The target was an Adf-1-like transcription factor from Liolophura japonica, and the sequence used may represent just one of its domains.

Target sequence: MPGQWSTEEIKQLICEVEERPTLWNVLVDEYRDRVKKSDSWKQVAEALNKEQCEVEKKFHTLRTQYAAEVKAEEKRKSGSEGVVKKSKWQYMEALSFVGAGMKKRQGSSSEVGPLYAC

Starting minibinder, 91 residues: STEDLRDELRRLMAELKSLLAAIKDEDARRQLYDYSMDLELIEIFFRSDGDMSERILRKYIAFLRETIAEVRAIAARLRREDRRRRSRRNQ

The site was mostly helical. It combined nonpolar and aromatic target residues, including V26, L27, Y31, Y66 and M102, with basic ones, including R32, R34, R63 and K71. The binder met it with its second and third helices. Below, residues belong to the binder unless marked as the target's. All structures and outcomes were computed, and none was measured in an experiment.

## Variant 1: F63R and E66D

There was reason to expect that F63R with E66D made binding far weaker. On helix 3, F63 had rested against target V26, Y31 and R32, while E66 formed a salt bridge with that same arginine. The variant could not be placed reliably on the target. Putting a positive charge in place of a ring beside target R32 was a plausible cause. The starting design was retained.

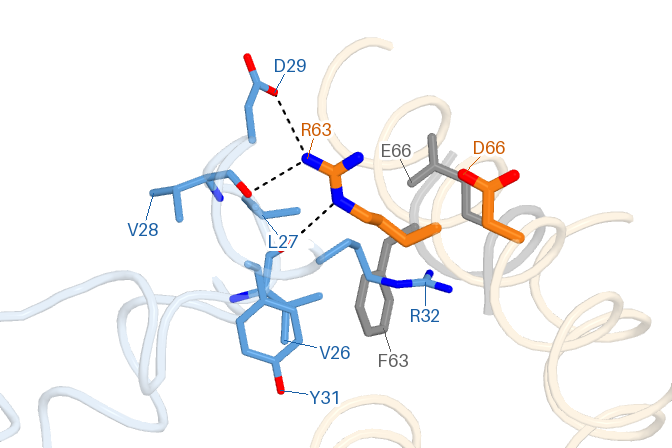
F63R and E66D near target V26, Y31 and R32, with old side chains gray, new ones orange and target residues blue. Throughout, dashed lines are the polar contacts of just the one model drawn; the text follows the consensus of the predictions, so the two can differ.

## Variant 2: D34N and M52A

The predicted outcome for D34N with M52A, compared with the starting design, was a wash. On helix 2, D34 had only grazed target Y31, H60 and R63, whereas the neutral asparagine hydrogen-bonded to the histidine. Loop position 52 made no lasting contact in either form. Neither change was kept.

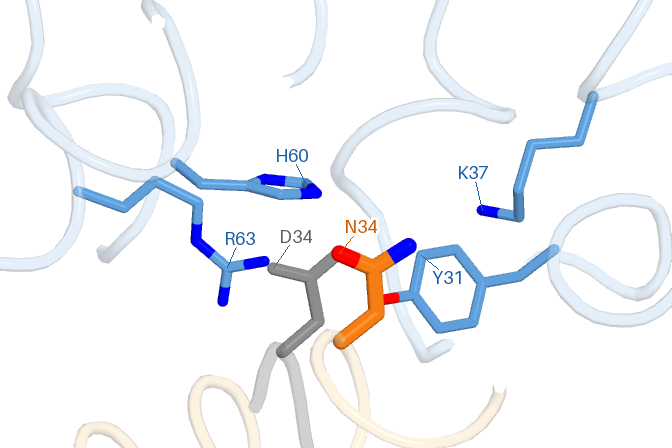
D34N beside target Y31, K37, H60 and R63.

## Variant 3: D34N and D51H

With D34N and D51H in place, the binder was predicted to bind about as before. This time N34 merely brushed target H60 and R63, suggesting that its earlier hydrogen bond was marginal. Loop residue 51 exchanged a faint contact with target K104 for a backbone hydrogen bond with target R105. The starting design stood.

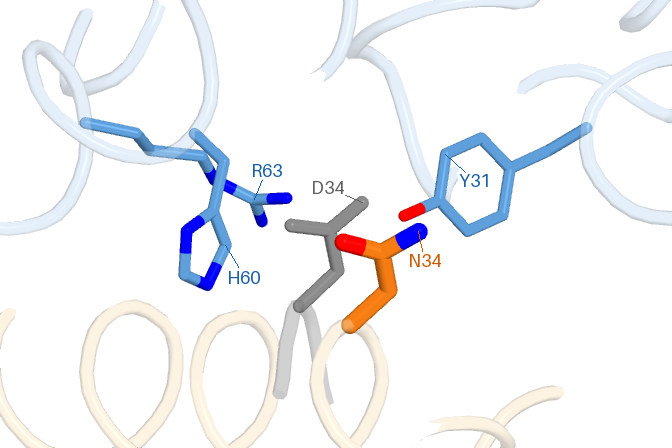
D34N beside target Y31, H60 and R63.

## Variant 4: Y60F and E70I

In a word, the prediction for Y60F with E70I was worse. On helix 3, ring 60 shifted from target L27 and M102 to target V26 and L27. Isoleucine could not replace the salt bridges from E70 to target R32 and R34, and F63 lost its backbone hydrogen bond. The missing charge pairing probably contributed, and both changes were dropped.

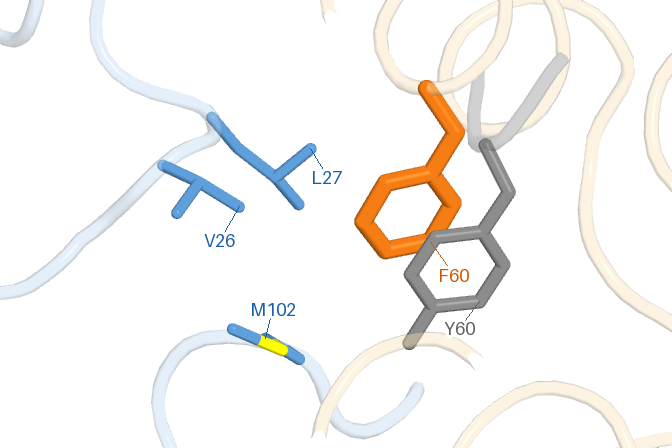
Y60F with target V26, L27 and M102.

## Variant 5: M37L and Y60L

With M37L and Y60L, modelled engagement with the target intensified. On helix 2, M37 had lain against target T64, and leucine reached target R63 as well. L60 touched target L27 and M102 more lightly than tyrosine had, while I56 settled against that methionine. The leucines may have allowed a closer overall fit, although their contributions could not be separated. This became the best design so far.

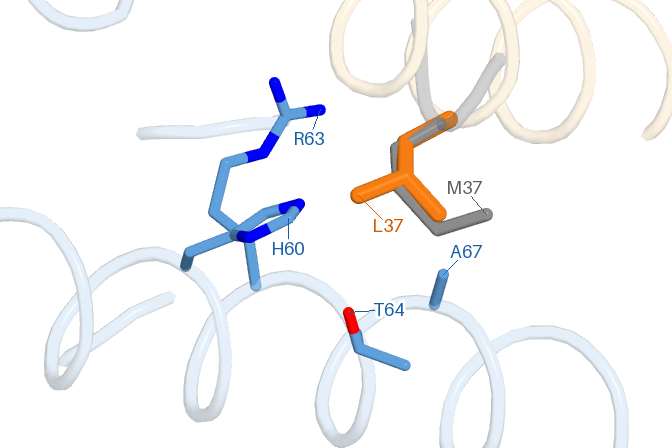
M37L among target H60, R63, T64 and A67.

## Variant 6: D38Y and D49Q

For D38Y with D49Q, predicted binding deteriorated relative to the best design so far. D38, on helix 2, had hydrogen-bonded to target Y31 and formed a salt bridge with target R63. Tyrosine reached further, to target W24, V98 and M102, but gave up both bonds, and the extra packing apparently did not compensate. Loop residue 49 lost only a glancing contact with target K103. Neither change was kept.

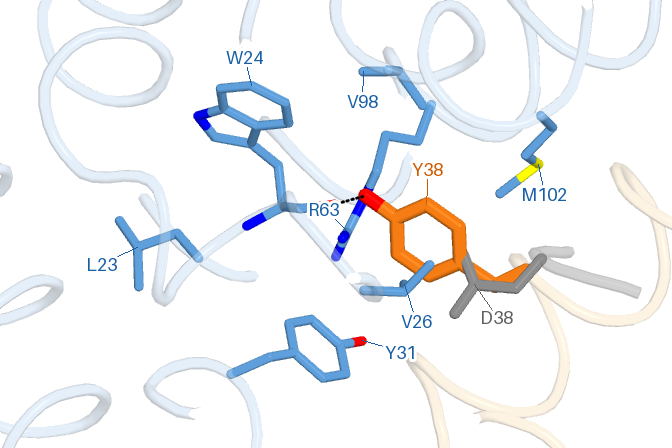
D38Y among target W24, V26, Y31, R63, V98 and M102.

## Variant 7: E40H and E70N

E40H with E70N was expected to make binding far weaker. E40, on helix 2, by now only skimmed target A67 and K71, and histidine leaned on the alanine. N70 lost the salt bridges to target R32 and R34, and hydrogen bonds from Y35, F63 and T67 to target R32 also vanished. This again suggested a role for the charge at 70. The pair was discarded.

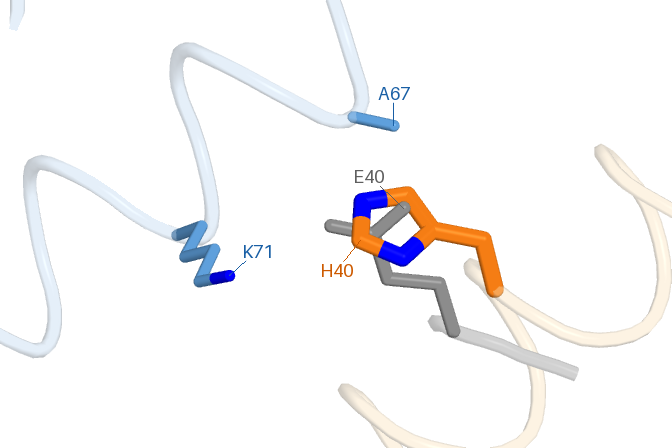
E40H beside target A67 and K71.

## Variant 8: Y33D and E66G

The computed outcome for Y33D with E66G was a gain in binding. Y33, on helix 2, had contacted target H60 and hydrogen-bonded to target T64, whereas aspartate scarcely reached the histidine. G66 replaced a salt bridge to target R32 with a backbone hydrogen bond, while Y35, F63 and T67 lost their hydrogen bonds to that arginine. These contacts did not explain the gain. Both changes joined the best design so far.

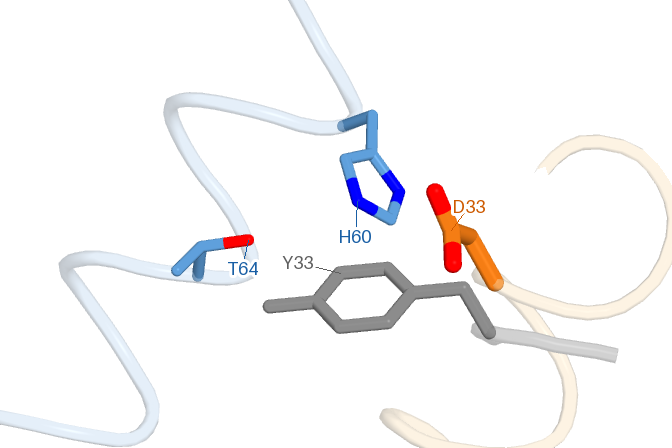
Y33D beside target H60 and T64.

## Variant 9: I44E and L60Y

Carrying I44E and L60Y, the binder was predicted to hold the target more loosely. Position 44, on helix 2, still lay against target K71, and the restored tyrosine hydrogen-bonded to the backbone of target M102. However, I56 left that methionine, and R47 lost its salt bridge to target E74. Disturbance of these neighbours may have outweighed the new bond. The variant was set aside.

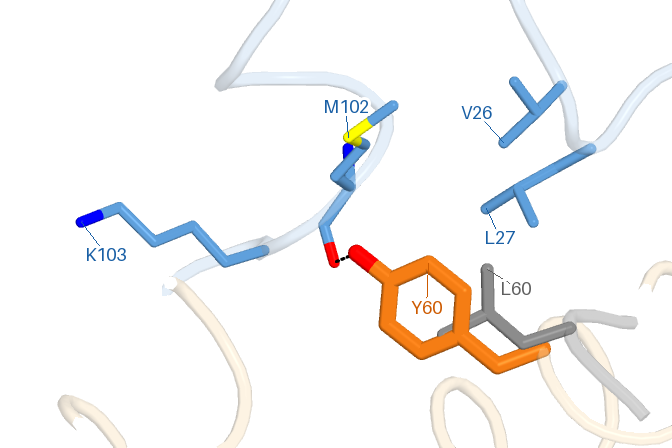
L60Y with target V26, L27, M102 and K103.

## Variant 10: D34F and D38L

Put briefly, the prediction for D34F with D38L was far worse. In the best design so far, D34 hydrogen-bonded to target H60, and D38 to target Y31 while pairing with target R63. Nonpolar side chains could supply none of these bonds, which may be why no dependable binding arrangement emerged. Both aspartates stayed.

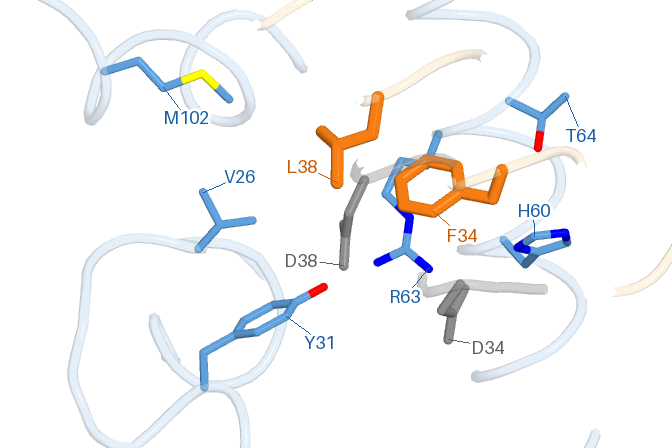
D34F and D38L near target V26, Y31, H60 and R63.

## Variant 11: L37D and E70S

With L37D and E70S, modelled engagement faded sharply. D37 traded packing against target R63 and T64 for hydrogen bonds with target H60 and R63, and nearby D38, L41 and I44 each lost a packing partner. Serine gave up the salt bridges to target R32 and R34. Either change could have been costly, and neither was kept.

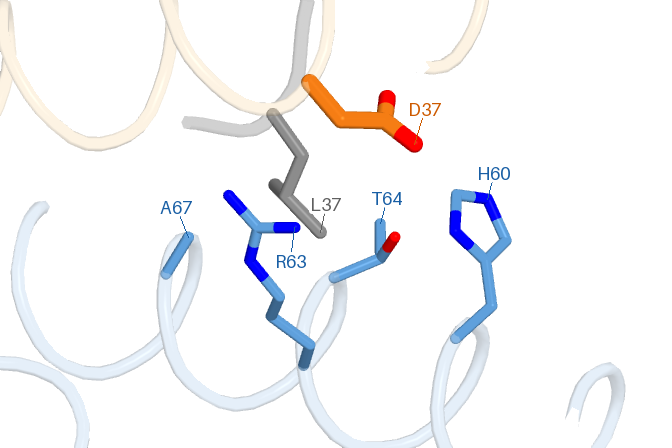
L37D among target H60, R63, T64 and A67.

## Variant 12: E40Y and R47A

For E40Y with R47A, predicted binding persisted essentially unchanged. Tyrosine rested on target A67, which glutamate had hardly reached, while alanine removed the salt bridge from helix 2 to target E74. Either that bridge mattered little or the new packing offset its loss. The changes were not carried forward.

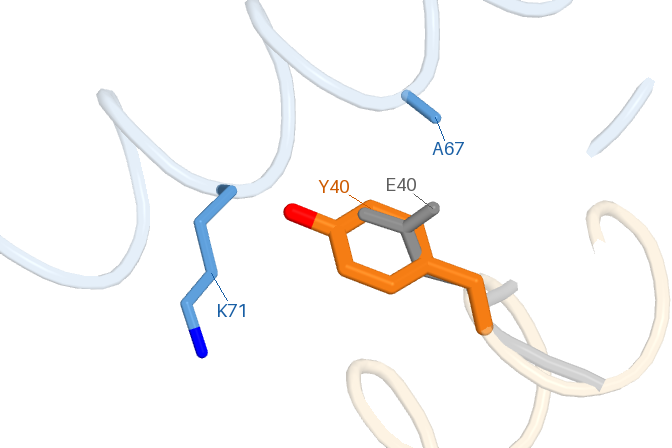
E40Y beside target A67 and K71.

## Variant 13: D51G and F63Y

There was reason to expect weaker binding from D51G with F63Y. Residue 51 still grazed target K104, and ring 63 still met target V26, Y31 and R32. Elsewhere, L60 parted from target M102 and R47 from target E74. The added hydroxyl or a more flexible loop may have shifted the fit, but the local contacts gave no clear answer. Both changes were dropped.

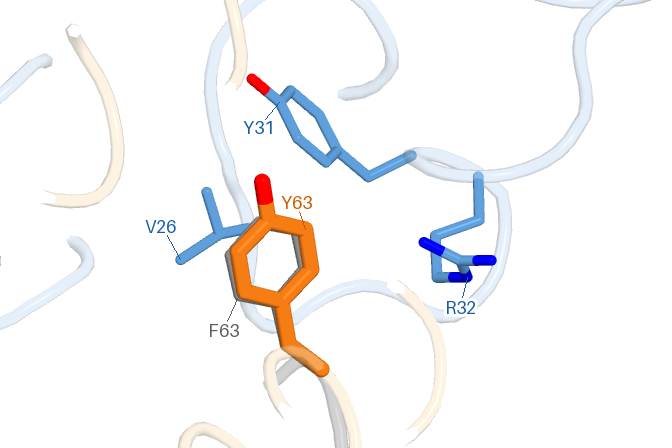
F63Y against target V26, Y31 and R32.

## Variant 14: D38E and L41F

The predicted binding outcome for D38E with L41F was a loss. Glutamate preserved the charge and the hydrogen bond to target Y31 but missed the salt bridge to target R63, suggesting that length mattered too. On helix 2, F41 kept leucine's contacts with target Y66 and A67 and added target V98, while I44 and F45 lost packing, perhaps through crowding. Neither change was retained.

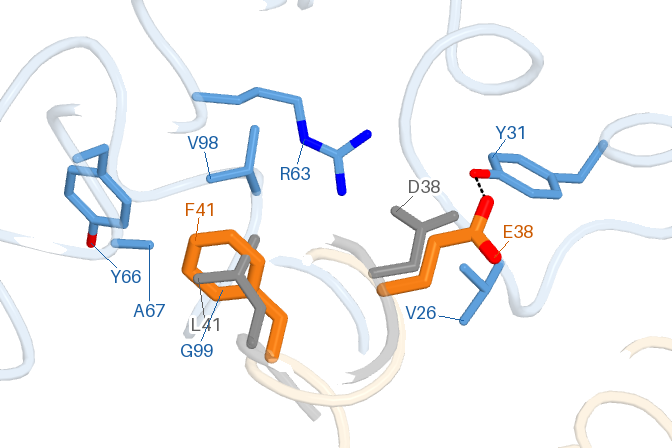
D38E and L41F with target Y31, R63, Y66, A67 and V98.

## Variant 15: D38N and F63W

Once D38N and F63W were introduced, the binder was predicted to bind far more loosely. Asparagine hydrogen-bonded to target Y31 and R63 but lacked the charge for a salt bridge. Tryptophan still covered target V26 and Y31, yet I56 and L60 both lost hold of target M102. Lost charge, added bulk or both could have been responsible. The variant was discarded.

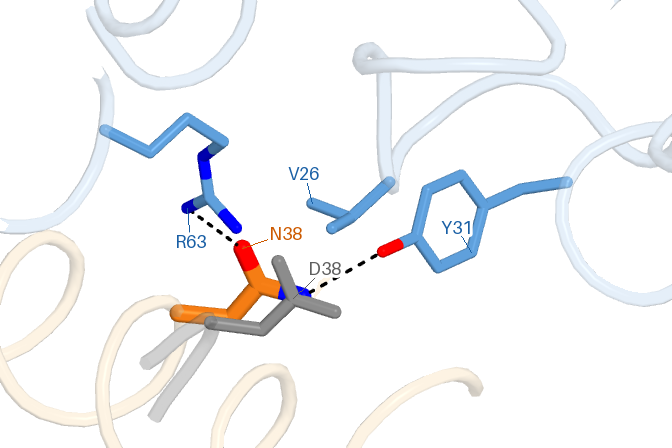
D38N beside target V26, Y31 and R63.

## Variant 16: D34I and F45Q

In a word, the prediction for D34I with F45Q was neutral. Isoleucine gave up the hydrogen bond to target H60, but D33 took it over. On helix 2, glutamine kept the contacts of F45 with target M102 and K103 while losing those with target V70 and G99. Such partial replacement may have cushioned both changes. The best design so far stood.

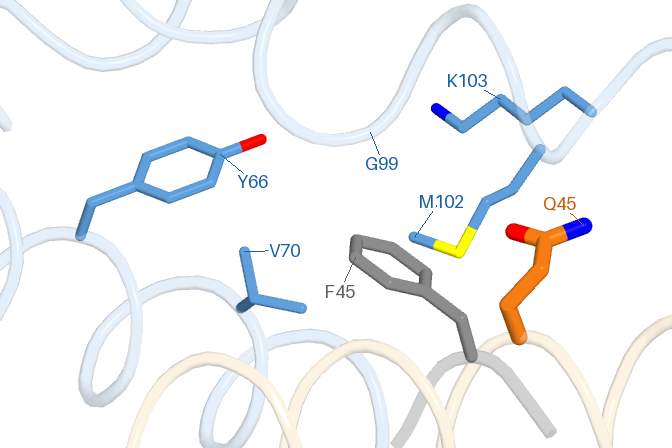
F45Q among target Y66, V70, G99, M102 and K103.

## Variant 17: D38W and R47N

With D38W and R47N, modelled engagement faded. Tryptophan kept a hydrogen bond to target Y31 and spread onto target W24, V98 and M102, but could not form the salt bridge to target R63. N47 lost target E74, and E70 lost target R34. Because removing R47 had been tolerated in variant 12, position 38 was the likelier cause. Neither change was kept.

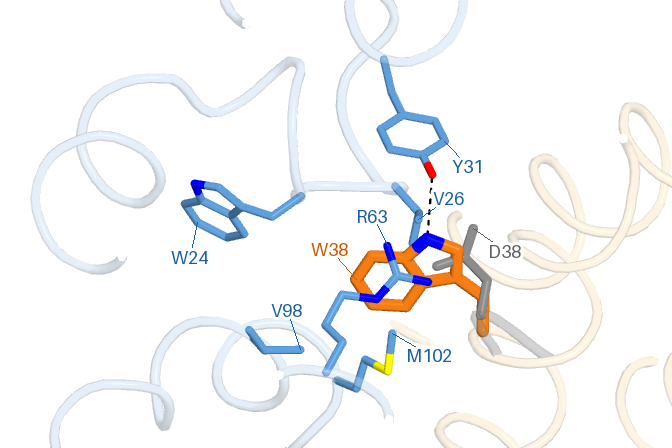
D38W among target W24, V26, Y31, R63, V98 and M102.

## The final design and its interface

The best design overall was variant 8, carrying Y33D, M37L, Y60L and E66G. Its predicted binding was far better than that of the starting design, and its interface was modelled with confidence.

Final sequence: STEDLRDELRRLMAELKSLLAAIKDEDARRQLDDYSLDLELIEIFFRSDGDMSERILRKLIAFLRGTIAEVRAIAARLRREDRRRRSRRNQ

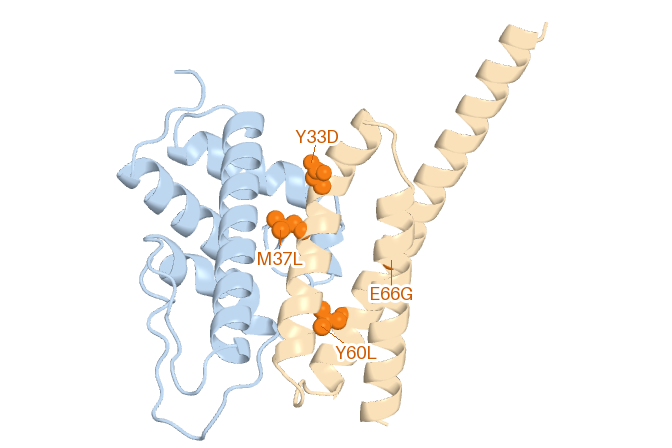
The final complex, with the target pale blue, the binder pale orange and side chains that differ from the start as orange spheres.

The predictions favored acidic side chains placed against the target's arginines: aspartate at 38, reaching target Y31 and R63, and glutamate at 70, bridging target R32 and R34. They also favored phenylalanine at 63, against target V26, Y31 and R32. Every variant that altered one of these positions fared worse, although each carried a second change.

Around them, the preferred packing came from medium-sized aliphatic residues: L37 on target R63 and T64, L41 on target Y66 and A67, I44 on target K71, and I56 and L60 around target M102. Aspartate at 33 and glycine at 66 were favored as a pair, while positions 34, 40, 45 and 47 tolerated some substitutions. On these predictions, the things to avoid were neutralizing 38 or 70, lengthening 38, and adding charge or bulk at 63, even where a larger side chain touched more of the target.